# Side-chain swaps in a minibinder for a NIPSNAP protein

The target was a NIPSNAP protein from Pseudomonadota, possibly a single domain of it.

Target sequence: MSNSLWIHYARPRPHWYRLSETERREKQARWDQLAKQAIQAGAARIGVYHIRGQHDFQTVELWHFPDAEAAFAHWANLTAAAYNEWFAFSNNIGLPLENSAYEHAGS

Starting minibinder: MVSEKLRSLAVSIEVEVSGDGWVRVRMLLPNSNVLEAFKEGLRFFRERGYDLVSASVLQDPESPKFIILIMNFKKRS

A model of the two together, with the target as the first chain:
């Protein structure tokens, strides 16, 4: 099973801040539910980190997915829940360096 | 080139083929098409001996409804 890295950068768009606290919590709860579903399906969230001052984005999330298709499915679920309308983003997906061409002499 | 299905999913497609066996595909498309375009790109190039190495989904700075999907493939040895 290939282990795909998903690197997700995010920053709230300006109009996010005009929502009420209740509205923000409701939207966040929906996206948190999607994150939980992805984890139940085999993804692992390594962490969420503050990066303001080092990057144009405020946060970065690091995830492992069973494969790249699973990572893209999660992104599709987030966009269907309007995540990208409220958050600016950048996603990078990397696959493992799979082949080691080295040989163990005398092992 | 690329499949008719990919052309129907994307506003524009650019394919860069290098002499060392790398192919980069850059697509401008609606967010709603990302998963299907990824699956089709993966199918099309895998059938032709290319394995996916990495990908990116970048927002269009002017509109959240469009994204740039980049897929990087390497020729299977």
């Amino acid at each position: 099973m290939s282990n795909s890295l998903w690197i997700h950068y995010a920053r709230p768009r300006p109009h996010w801040y005009r929502l009420s606290e209740t509205e923000r919590r409701e939207k966040q709860a929906r996206w948190d539910q999607l994150a939980k579903q992805a984890i139940q399906a085999g993804a692992a969230r390594i962490g969420v980190y503050h990066i303001r001052g080092q990057h144009d984005f405020q946060t970065v999330e690091l995830w492992h997915f069973p494969d790249a298709e699973a990572a893209f499915a999660h992104w599709a679920n987030l966009t269907a829940a309007a995540y990208n309308e409220w958050f600016a983003f950048s996603n990078n997906i990397g696959l493992p360096l799979e082949n080691s061409a080295y040989e163990h002499a005398g092992s | 080139m690329v499949s008719e299905k990919l052309r129907s999913l994307a506003v524009s497609i650019e394919v860069e083929v290098s002499g060392d066996g790398w192919v980069r595909v850059r697509m401008l498309l609606p967010n709603s098409n990302v998963l299907e375009a990824f699956k089709e790109g993966l199918r099309f190039f895998r059938e032709r001996g290319y394995d996916l190495v990495s990908a990116s989904v970048l927002q269009d700075p002017e509109s959240p409804k469009f994204i740039i999907l980049i897929m990087n493939f390497k020729k299977r040895s």

All structures and outcomes here were computed by prediction rather than measured, and real binding may differ.

1. The first candidate carried Q59E, and its predicted binding was much stronger than that of the starting design. Position 59 lay on the binder's third strand, where glutamine had hydrogen bonded to the target's R13 and to the backbone of its F89, while resting against A88 and F89. Glutamate kept this arrangement but met R13 in a salt bridge. The two side chains are nearly the same shape, so the added negative charge probably explained the gain. This candidate became the template, the best design so far, on which further swaps were made and judged.

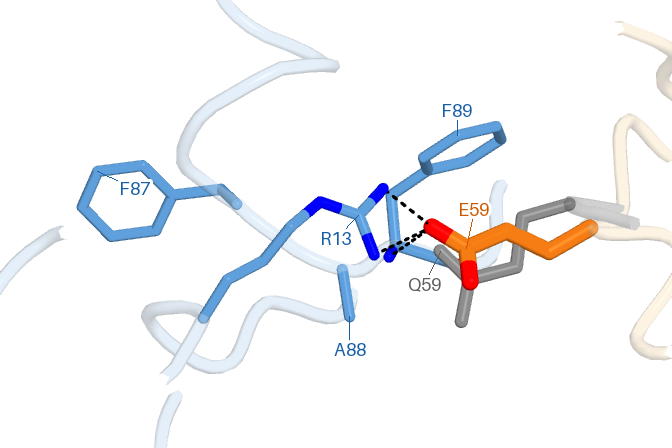
Q59E near target R13, F87, A88 and F89, with the old side chain in gray, the new one in orange and target residues in blue. In every panel, a dashed line is a polar contact in that particular model; only those that persist from model to model count as bonds in the text.

2. With K39E/E59D, predicted binding was reduced. K39, on the binder's second helix, had lain against the target's E69 and formed a salt bridge with it. Glutamate put like charges near each other and made no lasting contact. At position 59, the shorter aspartate still paired with target R13 and touched A88 and F89. The lost bridge to E69 was the more obvious cost, although the swaps were not tested separately. The template was kept.

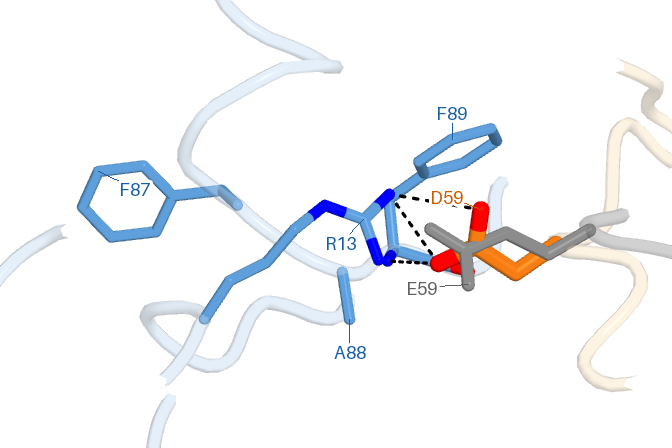
E59D beside target R13, F87, A88 and F89.

3. L35I/F38I was far inferior to the template by the score. Both positions sat on the second helix, facing a helix of the target. L35 had covered target F72, A73 and A76, and isoleucine no longer reached A73. F38 had spanned target A68, E69 and F72, and isoleucine retained only F72. New contacts from binder L42 and R46 to target E69 did not compensate. Isoleucine is hydrophobic too, but it branches close to the backbone and seemed to fit this surface less well.

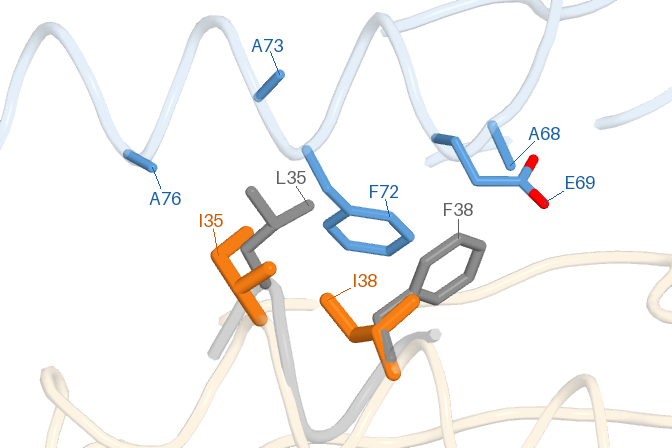
L35I and F38I facing target A68, E69, F72, A73 and A76.

4. The next candidate, L35I/L52I, also had much lower predicted affinity. Again I35 touched the target's F72 and A76 but missed A73. On the third strand, I52 lay against target L95 just as leucine had. L35I was shared with the previous candidate, which made it the likelier culprit, though a cost from L52I could not be excluded. Neither swap was retained.

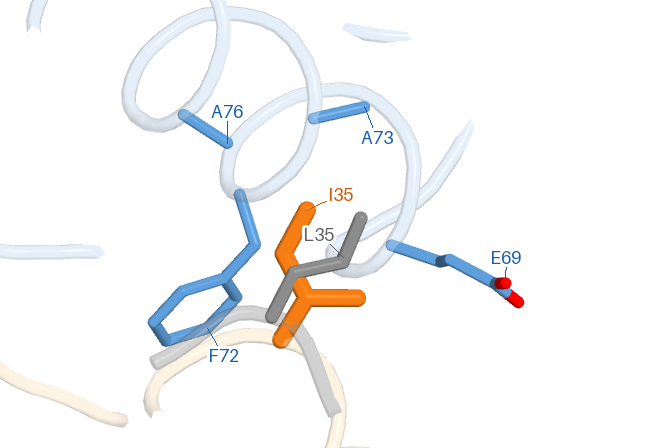
L35I with target E69, F72, A73 and A76.

5. N31Y on its own was computed to be strongly unfavorable. In the template, N31 on the second helix had touched the target's T79 and hydrogen bonded to its W75. Tyrosine kept T79 and extended to N84 and F89, but the bond to W75 disappeared, and the binder's nonpolar I67 now lay against that tryptophan. A tryptophan ring carries an NH group that benefits from a hydrogen-bonding partner, and losing one may have outweighed the wider contact. The template stayed as it was.

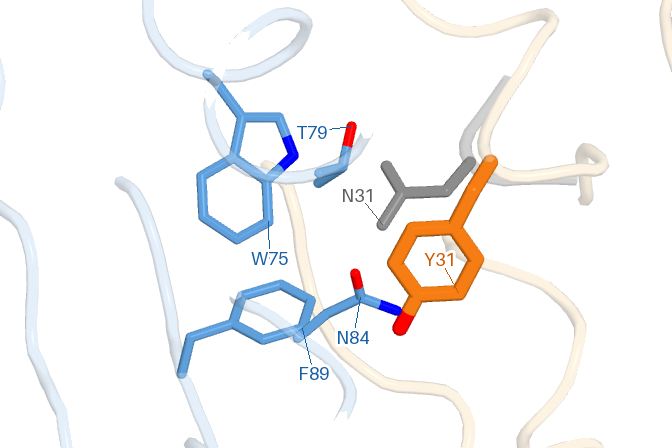
N31Y among target W75, T79, N84 and F89.

6. S54N/A55M left predicted binding much weaker, and the binder could not be placed on the target with confidence. Both residues belonged to the third strand. S54 had only grazed target I93 and G94, whereas A55 had nestled against F72 and I93 and made a backbone hydrogen bond to I93. Methionine may have been too large for a spot where two strands paired so closely, but without a reliable structure this remained a guess.

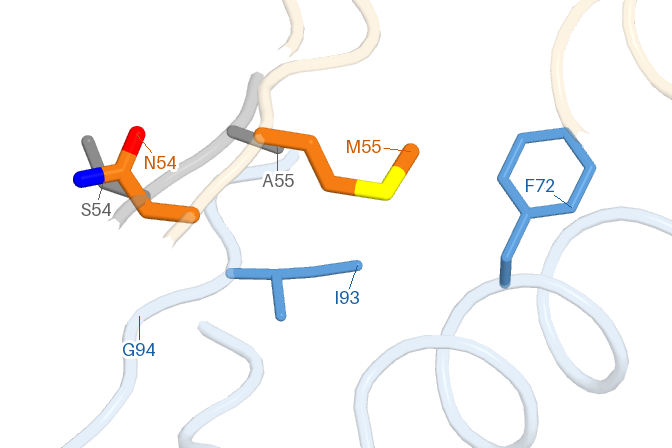
S54N and A55M near target F72, I93 and G94.

7. Swapping in glutamine alone, A55Q, greatly reduced predicted binding. Q55 preserved the contacts with target F72 and I93, including the backbone bond. The differences appeared on the binder's second helix: N31 lost its bond to target W75, L35 lost A73, and L42 and R46 picked up E69. This suggested that a longer side chain at position 55 could be housed only by shifting the neighboring helix against the target. Alanine remained in the template.

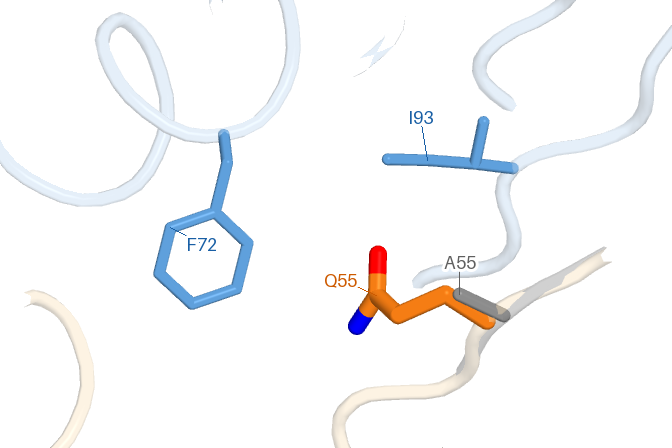
A55Q next to target F72 and I93.

8. For F38R/S54N, predicted affinity was far lower. R38 still touched the target's F72 and formed a salt bridge with E69, but it gave up the contact with A68 that phenylalanine had made. Meanwhile, the binder's K39 lost its own bridge to E69. In effect, arginine took over an existing charge pair at the price of an aromatic ring. N54, like serine, merely brushed target I93 and G94, so F38R probably did most of the harm.

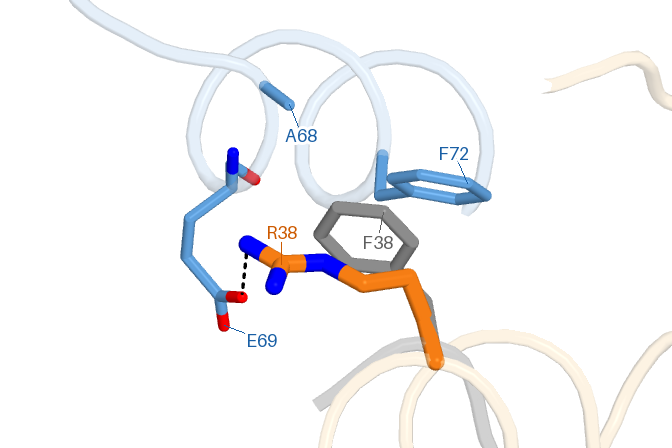
F38R facing target A68, E69 and F72.

9. K39A/E59K was strongly unfavorable in the computation, and no dependable bound arrangement emerged. The template had used K39 to pair with the target's E69, and E59 to pair with its R13. Alanine removed the first charge, and lysine reversed the second, presumably setting it against a positive arginine. Giving up both salt bridges could account for the result, but their shares could not be separated.

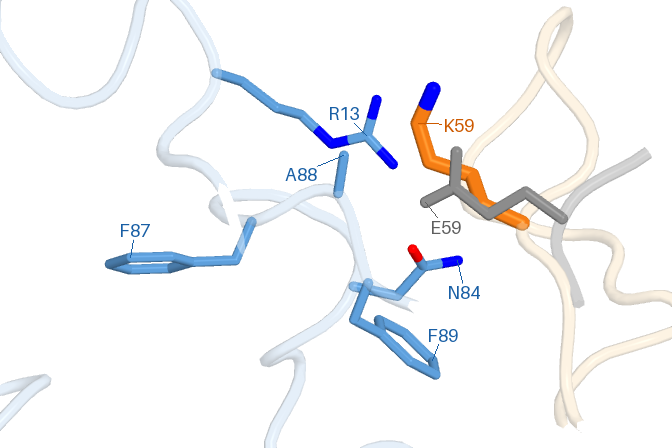
E59K with target R13, N84, F87, A88 and F89.

10. N31Y/I67Q was far superior to the template by the score. Y31 reached the target's T79, N84 and F89, as it had in candidate 5, and again made no hydrogen bond to W75. This time the binder's fourth strand supplied one: where I67 had only skimmed target F89, Q67 bonded to W75. Since I67Q was the only difference from candidate 5, it was responsible for the reversal, probably by satisfying the tryptophan while tyrosine covered more surface. Whether it would have helped without Y31 was not tested. Both swaps joined E59 in the new template.

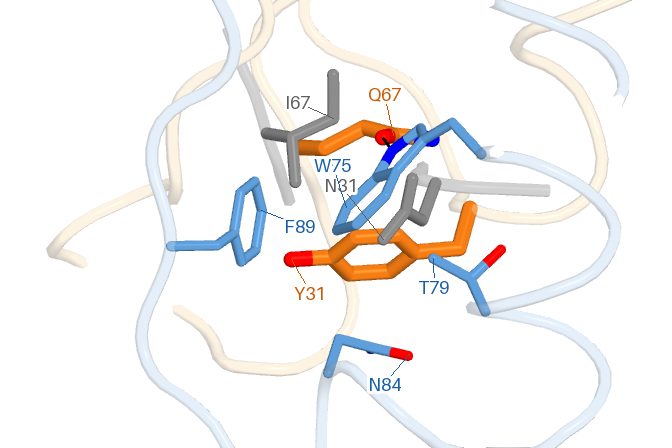
N31Y and I67Q around target W75, T79, N84 and F89.

11. Predicted binding was weaker with E59F/Q67T. F59 lay against the target's R13, A88 and F89 and made a backbone hydrogen bond to F89, but it could not form a salt bridge. The shorter T67 lost the bond to target W75 and made only glancing contact with F89. Each swap thus removed a polar interaction associated with an earlier gain, and either could have contributed. The template was unchanged.

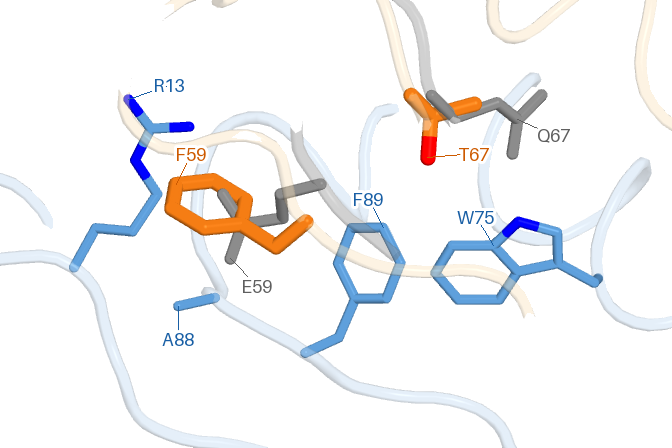
E59F and Q67T with target R13, W75, A88 and F89.

12. A55D/E62K gave much lower predicted affinity. Position 62, in a binder loop, had no persistent contact with the target before or after. D55 kept the backbone bond to target I93 but pressed a charged group against the nonpolar F72 and I93. Farther away, the binder's Y31 lost target N84 and F89, and V34 lost A76. As with glutamine, a larger residue at position 55 appeared to unsettle the helix, although E62K was not ruled out.

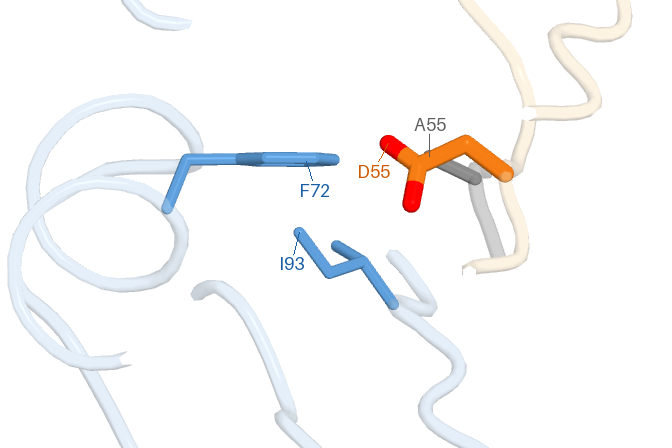
A55D beside target F72 and I93.

13. The candidate with F38G/A55R was far inferior by the score. Glycine, which has no side chain and tends to destabilize helices, lost the target's A68 and E69 and scarcely met F72. R55 held on to the backbone bond with target I93 and added a salt bridge to E69, yet binder Y31 again slipped off N84 and F89. As in candidate 8, a new bridge to E69 did not rescue a design lacking F38, and both swaps were dropped.

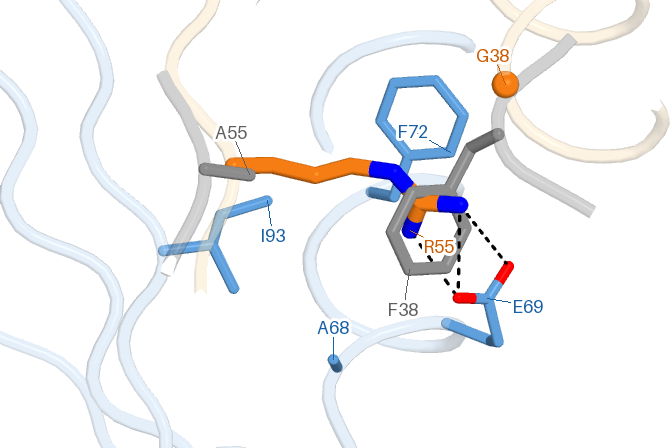
F38G and A55R near target A68, E69, F72 and I93.

14. The single swap E59N made predicted binding much weaker. Asparagine still touched the target's A88 and F89 and bonded to the F89 backbone, but it offered R13 only a neutral hydrogen bond. Binder Y31 also lost target N84 and F89. This mirrored the first candidate and strengthened the inference that R13 favored an acidic partner over an amide. E59 stayed.

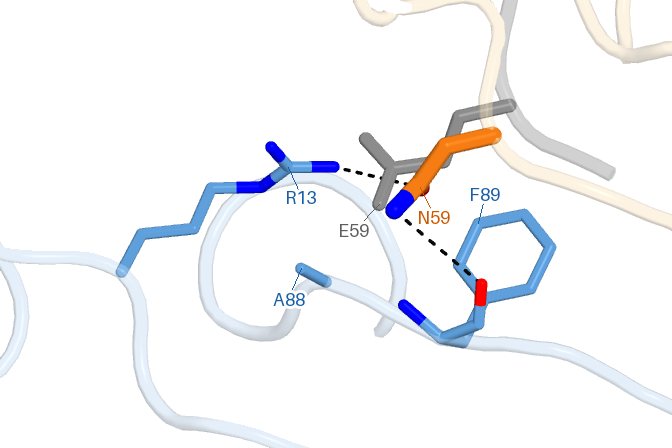
E59N facing target R13, A88 and F89.

15. With E59W/P64I, predicted binding was greatly reduced. Tryptophan, like phenylalanine before it, lay against the target's R13, A88 and F89 without a salt bridge. In the nearby binder loop, proline had grazed target N84, and isoleucine made only marginal contact with R13, N84 and E85. The missing charge was a plausible cause, and removing proline may have loosened the loop. The contacts did not explain why this candidate fell further than candidate 11.

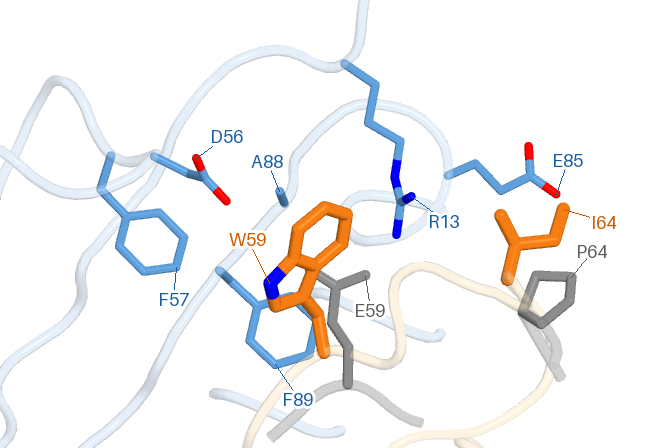
E59W and P64I with target R13, D56, F57, E85, A88 and F89.

16. L52F/S77Q was computed to be favorable. On the third strand, L52 had touched the target's L95. Phenylalanine kept that contact and also reached A68 on the target's helix, while binder A55 settled against I93. Position 77, at the binder's C-terminus, stayed out of steady contact as either residue. The larger ring filling space between A68 and L95 was the likelier source of the gain, though it was not isolated. Both swaps were kept.

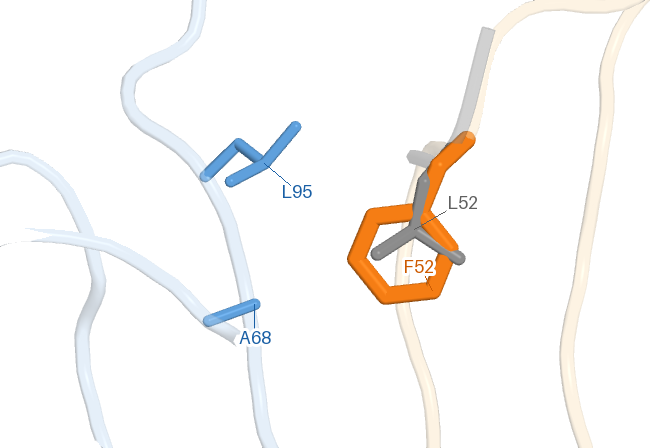
L52F with target A68 and L95.

Candidate 16 was the best design overall. It carried N31Y/L52F/Q59E/I67Q/S77Q, had a confidently modelled interface, and was far superior to the starting design by the score.

Final sequence: MVSEKLRSLAVSIEVEVSGDGWVRVRMLLPYSNVLEAFKEGLRFFRERGYDFVSASVLEDPESPKFQILIMNFKKRQ

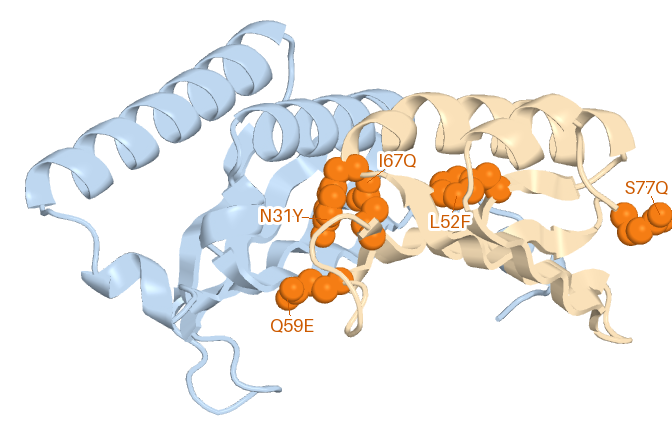
The whole final complex, with the target in pale blue, the binder in pale orange and side chains that differ from the start as orange spheres.

For this target, the predictions favored a hydrophobic center around its F72, covered by the binder's V34, L35, F38, A55, V57 and L69. Beside it, the binder's third strand paired with the target's strand through backbone bonds from A55 to I93 and V57 to N91, while S56 hydrogen bonded to target N92. The favored side chains were leucine at binder position 35, phenylalanine at 38 and probably 52, and a small alanine at 55.

Around that center, the predictions favored specific polar partners: glutamate at binder position 59 for the target's R13, lysine at 39 for its E69, and glutamine at 67 for its W75. Tyrosine at 31 was favorable only alongside Q67. They argued against enlarging position 55, removing the charge at 59, or leaving target W75 without a hydrogen bond. On the evidence of paired swaps, they also disfavored isoleucine at 35, losing the lysine at 39, and giving up the ring at 38, even for a new salt bridge.